# Reshaping a nanobody against thioredoxin

The starting design is a 122-residue nanobody that sits against the strands of its target, thioredoxin, using its framework and second binding loop (CDR2). Its third loop (CDR3) reaches a neighbouring helix. All structures and binding outcomes here are computed, not measured.

Target sequence: MVEIFGFEGYNCKYCQNAKRLCEARKIPYIYIPVNDGVDENGRPVKIDSIIADIQDRAGVEVIATMPQIFYDGDYIGGFDEFRSFVVKNKING

Starting nanobody: QVQLVETGGGLVQAGGSLRLSCAASGNIFSIEIMGWYRQAPGKQRELVAAIYSNGRTAYADSVQGRFTISRDNAKNAVYLQMNSLTPEDTAVYFCNAYARGAGPGGTRDYYWGQGTQVTVSS

Folding the sequences together gives this model.
């Protein structure tokens, strides 16, 4: 089971690529938006409790990019790390 | 704004079944995702099953074919039917919801229940 944390209502190419990779390989996943819409400047309004949960689970002080991806509860990283993980470990649904 | 209450946990013998229930209450505008996580002693919390408001589901491989998630949108409730239980299913099970609170400026957030213990004896 994959948890993909990413933006909603905001252009996030790597967020969409993570979903597409799961769909193509029939990997079960959920997509969890980390924002409550966008502000008047088009910037995501982050949900602090969700960001803090990711930081705690991942063991990082700063989340610089989206998406943030977990596999079976284990922190994988962003899309590049996820793609490498899926290929290396031959993950399929 | 949103409170989740789990019921249905307990002690069961291997091969047995349990049905978990979780009801969301409070000032709710919408619930997009409901799910069940579990955490065994010394392990990370893991997503077991999730269901979207449109009925789309996702399951962990370890429970696929044994567990069934369902939801009642009118009651804001989610259920987990757990069949063919093994001792490895022993954990605290948490209900979870990605939801928006009602009212002016209602916000989206990730809400958690208190958890319910499931113990499967051999």

Numbering runs sequentially along each chain, without an antibody scheme. The nanobody's Tyr37 hydrogen-bonds to target Glu3, Leu47 and Ala50 cover target Ile30, and Tyr52 and Arg56 hydrogen-bond to a target strand's backbone. In CDR3, Tyr98 and Tyr110 rest on target Ile50, while Arg100 forms a salt bridge with target Asp36.

## Y110V

Problem: What does a smaller hydrophobic residue do at CDR3 position 110?

Solution: Computed binding goes up. Valine keeps the contact with target Ile50 but gives up target Ile32, which the binder's Tyr98 takes over. The binder's Arg108 also gains a hydrogen bond to the backbone of target Asn35. The smaller residue may let the loop settle better. This variant becomes the working design.

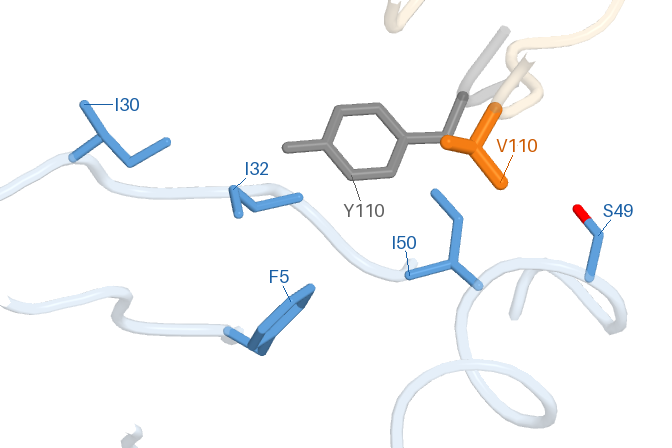
Y110V near target Ile32 and Ile50, with the old side chain gray, the new one orange and target residues blue. Here and below, any dashes link polar atoms that lie close in one sampled model; the text goes by what most predictions agree on, which may be fewer bonds.

## A58M/R100S/D109H

Problem: What if Ala58 grows while CDR3 loses two charged residues?

Solution: Computed binding drops sharply. The original residues contact target Met1, Asp36 and Ser49, respectively. The variant cannot be placed reliably, so its contacts offer no explanation.

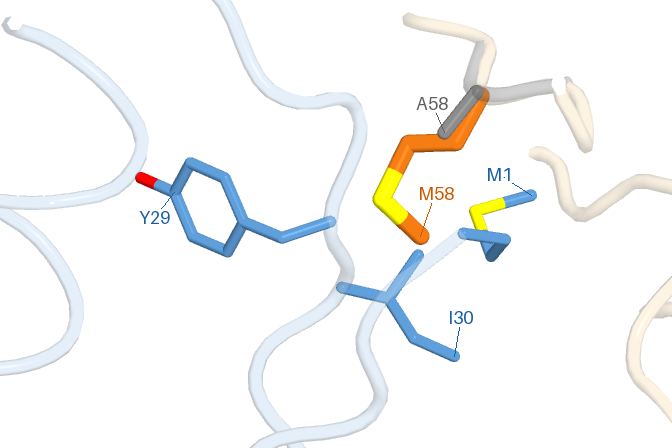
A58M overlaid on the earlier pose, near target Met1 and Ile30.

## Y59F/T107N/V110T

Problem: How do three replacements of similar size fare?

Solution: The variant scores far below the working design. Positions 59 and 107 remain peripheral. Thr110 still meets target Ile50, but the binder's Tyr98 loses target Ile32. A hydroxyl may suit this hydrophobic patch poorly, though its effect is not isolated.

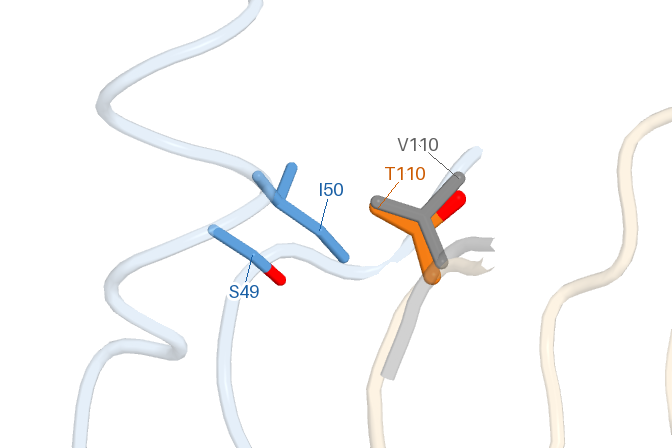
V110T beside target Ser49 and Ile50.

## E32Y/R56Y/Y98F

Problem: What comes of adding two tyrosines and removing another's hydroxyl?

Solution: The combination is predicted to impair binding severely. Beforehand, the binder's Glu32 has no steady partner, Arg56 bonds to target Tyr29's backbone, and Tyr98 covers target Ile32 and Ile50. No dependable pose emerges, leaving the cause open.

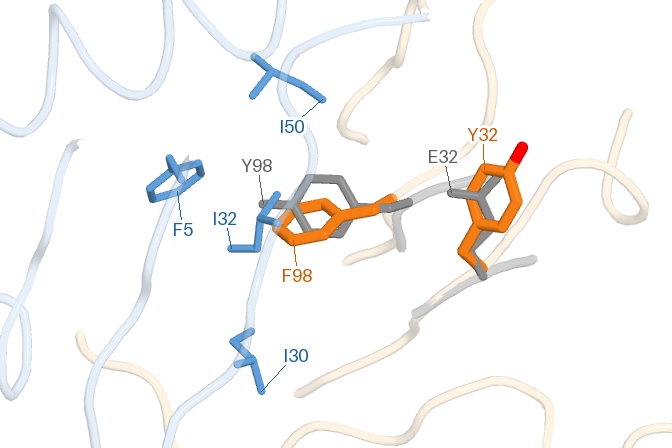
Y98F and E32Y overlaid on the earlier pose, with target Ile32 and Ile50.

## A58M

Problem: What does methionine at position 58 do alone?

Solution: Computed binding falls steeply. Alanine fits against target Met1, whereas the methionine variant finds no convincing placement, suggesting limited room. This replacement could alone account for the A58M/R100S/D109H result.

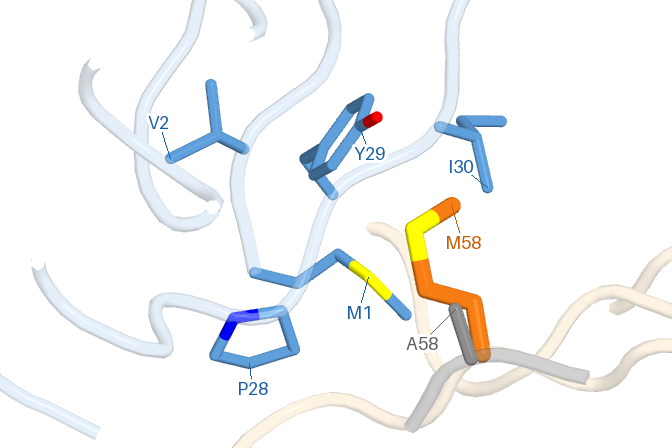
A58M overlaid on the earlier pose, near target Met1, Pro28 and Ile30.

## T107S

Problem: Does Thr107's methyl group matter?

Solution: Computed binding is essentially unchanged. Both residues only graze target Asp36, so the methyl probably contributes little. The working design keeps threonine.

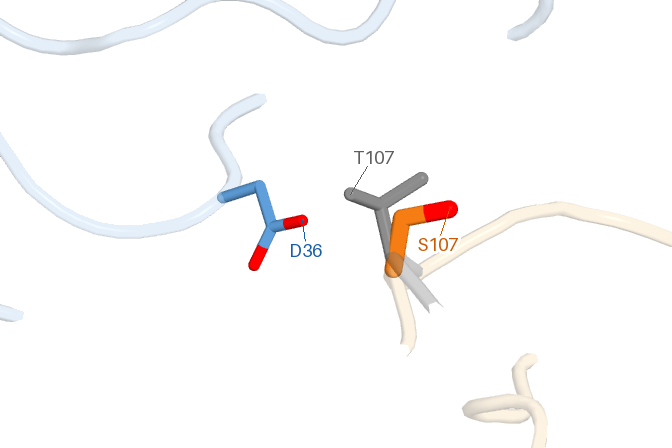
T107S beside target Asp36.

## R108K

Problem: Can lysine stand in for arginine in CDR3?

Solution: Here it is predicted to diminish binding greatly. Arg108 forms a salt bridge with target Glu8, lies against target Pro33 and Ile47, and hydrogen-bonds with target Asn35 and Asp36. Lysine instead pairs with target Asp53. Positive charge alone apparently does not secure that network.

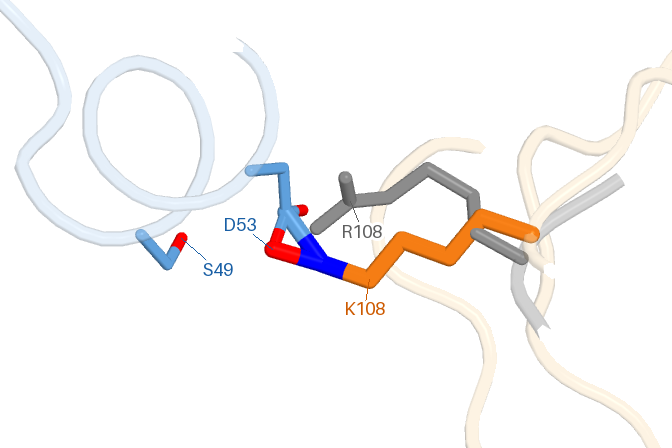
R108K near target Ser49 and Asp53, with the old binder overlaid on the new pose.

## R108H

Problem: What about histidine at the same position?

Solution: The variant scores about level with the working design. Histidine trades arginine's wider network for packing and hydrogen bonds at target Asp36, while the binder's Arg100 loses its salt bridge there. Gains and losses may cancel. Arg108 stays.

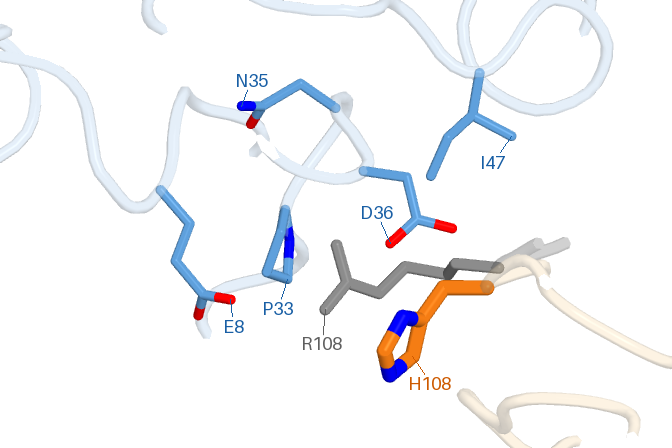
R108H with target Glu8, Asn35 and Asp36.

## Y98P

Problem: How does CDR3 respond to proline at position 98?

Solution: Computed binding plunges. Tyrosine spans target Ile32 and Ile50, and the proline variant has no trustworthy pose. Proline removes the aromatic ring and constrains the backbone, either of which could be responsible.

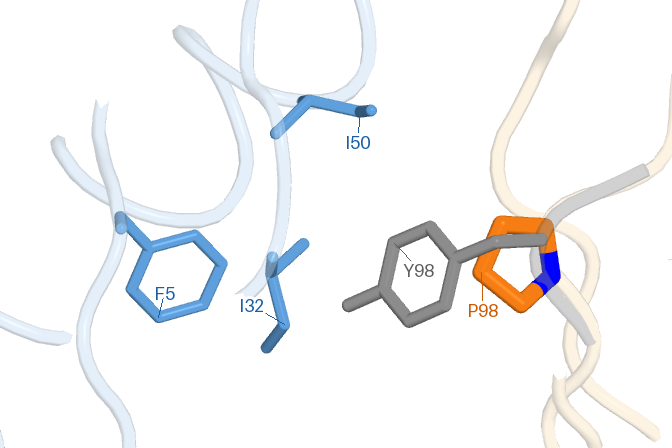
Y98P overlaid on the earlier pose, near target Phe5, Ile32 and Ile50.

## Y52Q

Problem: Can glutamine do the job of this CDR2 tyrosine?

Solution: Computed binding goes down. Tyr52 rests on target Ile30 and hydrogen-bonds to target Tyr31's backbone, while glutamine holds no lasting contact. New packing between the binder's Ile33 and target Ile32 seems insufficient compensation.

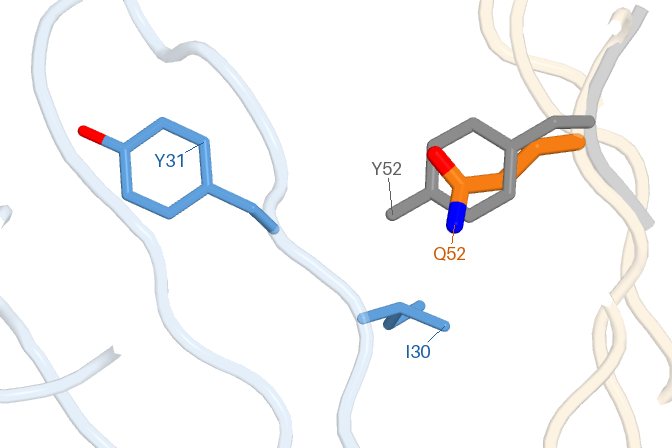
Y52Q beside target Ile30 and Tyr31.

## D109A

Problem: What happens when Asp109 is trimmed to alanine?

Solution: The replacement is predicted to improve binding. Aspartate's hydrogen bond to target Ser49 disappears and alanine only brushes the surface, but the backbone of the binder's Val110 now bonds to that serine. This may preserve the link without the cost of stripping water from a charge. Ala109 joins the working design.

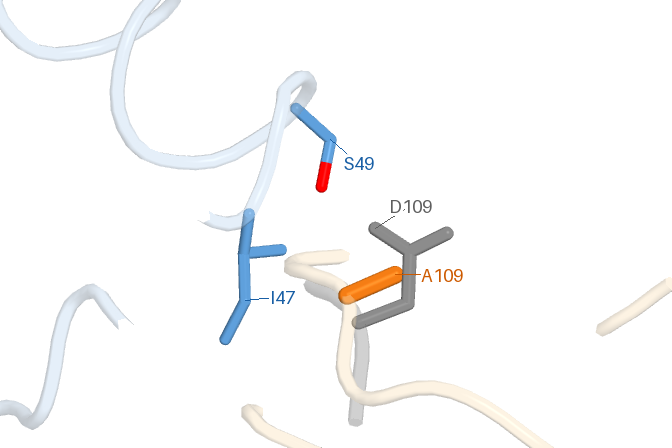
D109A near target Ile47 and Ser49.

## I33L/R108H/V110M

Problem: How does His108 combine with two hydrophobic replacements?

Solution: The variant scores far below the working design. The binder's Ile33 makes little contact beforehand, whereas Arg108 holds its network around target Glu8 and Val110 sits on target Ser49 and Ile50. Methionine might crowd the helix, but without a reliable pose the cause is unclear.

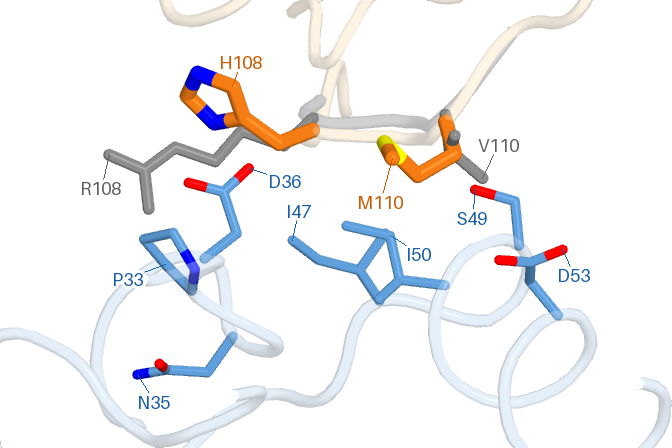
R108H and V110M overlaid on the earlier pose, near target Asp36, Ser49 and Ile50.

## I33E/A50P/Y52R

Problem: What do two charges and a proline do opposite the target's strand?

Solution: They are predicted to impair binding heavily, and no credible pose results. The binder's Ala50 and Tyr52 originally cover target Ile30, with Ile33 skimming target Ile32. Charges may suit this surface poorly, or proline may distort the nanobody.

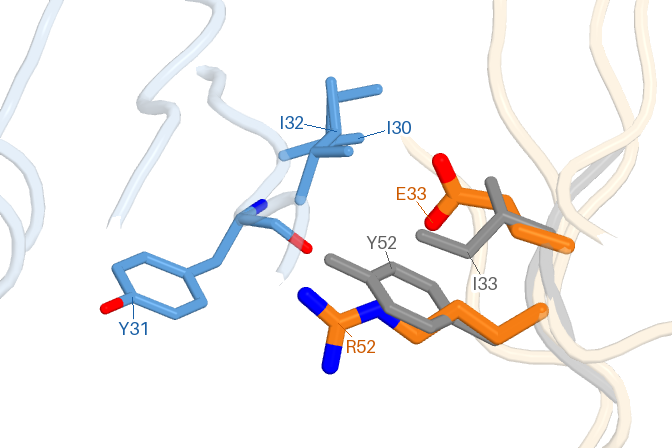
Y52R and I33E overlaid on the earlier pose, near target Ile30, Tyr31 and Ile32.

## R56D/Y59F/R108K

Problem: What if Lys108 accompanies a charge reversal and a phenylalanine in CDR2?

Solution: Together they are predicted to boost binding, and all three enter the working design. Asp56 loses arginine's bond to target Tyr29, and Phe59 stays peripheral. Lys108 keeps the salt bridge to target Glu8 and lies against target Asp36 and Ile47, though arginine's hydrogen bonds are gone.

These contacts do not explain the gain. The contrast with R108K alone suggests that lysine's effect depends on the surrounding sequence, which now also includes Ala109.

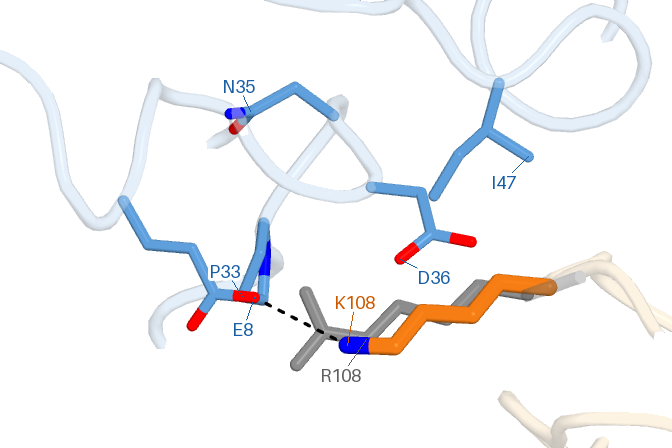
R108K with target Glu8, Asp36 and Ile47.

## Y98F/T107Q/V110P

Problem: How does CDR3 take these three replacements together?

Solution: Computed binding goes down sharply. Phe98 keeps target Ile50 but loses target Ile32, and Gln107 merely approaches target Asp36. Pro110 preserves valine's packing but lacks the backbone NH to bond with target Ser49. Either loss could contribute.

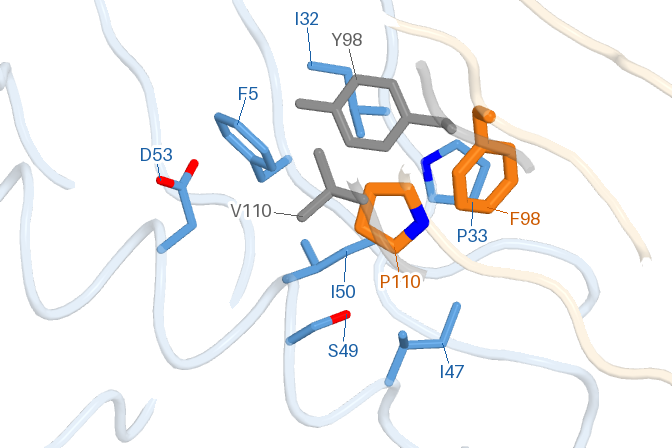
Y98F and V110P near target Ile32, Ser49 and Ile50.

## Y98M

Problem: Can a flexible hydrophobic chain replace Tyr98's ring?

Solution: The variant scores far below the working design. Methionine retains target Ile50 but shifts from target Ile32 to Pro33, and the binder's Ala50 loses target Ile30. Shape appears to matter beyond hydrophobicity.

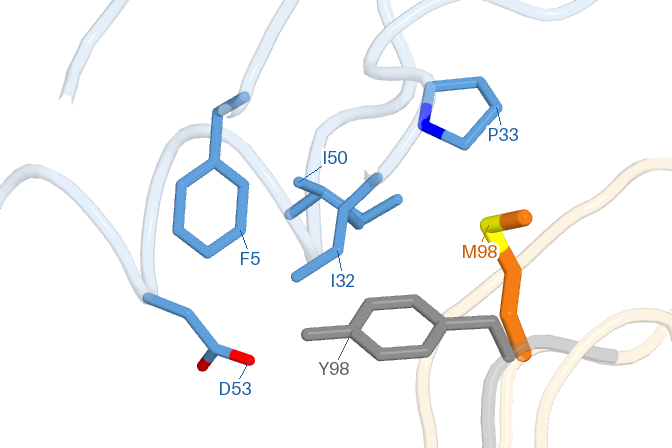
Y98M with target Ile32, Pro33 and Ile50.

## The final design: R56D/Y59F/R108K/D109A/Y110V

The best design overall carries five replacements, and its computed binding is far above the start's, with a confidently predicted interface.

Final nanobody: QVQLVETGGGLVQAGGSLRLSCAASGNIFSIEIMGWYRQAPGKQRELVAAIYSNGDTAFADSVQGRFTISRDNAKNAVYLQMNSLTPEDTAVYFCNAYARGAGPGGTKAVYWGQGTQVTVSS

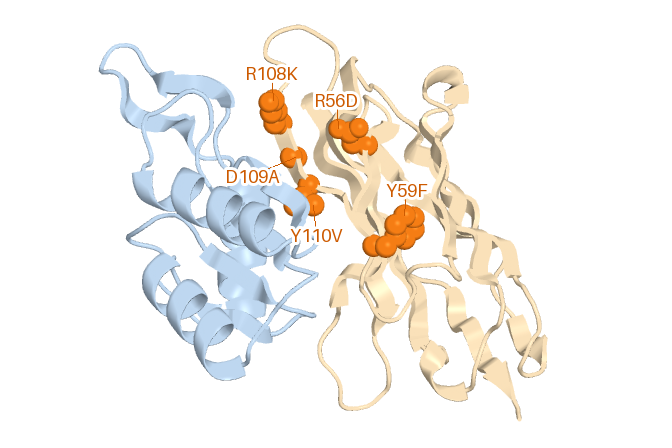
The final complex, with the target pale blue, the binder pale orange and the changed side chains as orange spheres.

## What this target wants from a binder

Along the strands, the predictions favor binder Tyr52 over target Ile30 and a small residue at binder position 58 beside target Met1. Framework Tyr37 and Leu47 contact target Glu3, though neither is varied.

At the hydrophobic patch formed by target Ile32 and Ile50, they favor binder Tyr98 spanning both, compact Val110 on the helix, and alanine over aspartate at 109, with Val110's backbone bonding to target Ser49. Near acidic target Glu8 and Asp36, the best model places binder Lys108 and Arg100, although arginine, histidine and lysine each serve at 108 in some settings.

The predictions argue against bulk at binder position 58 and against replacing either Tyr52 or Tyr98. Threonine, methionine and proline at 110 also deserve caution, though that evidence comes only from combined replacements.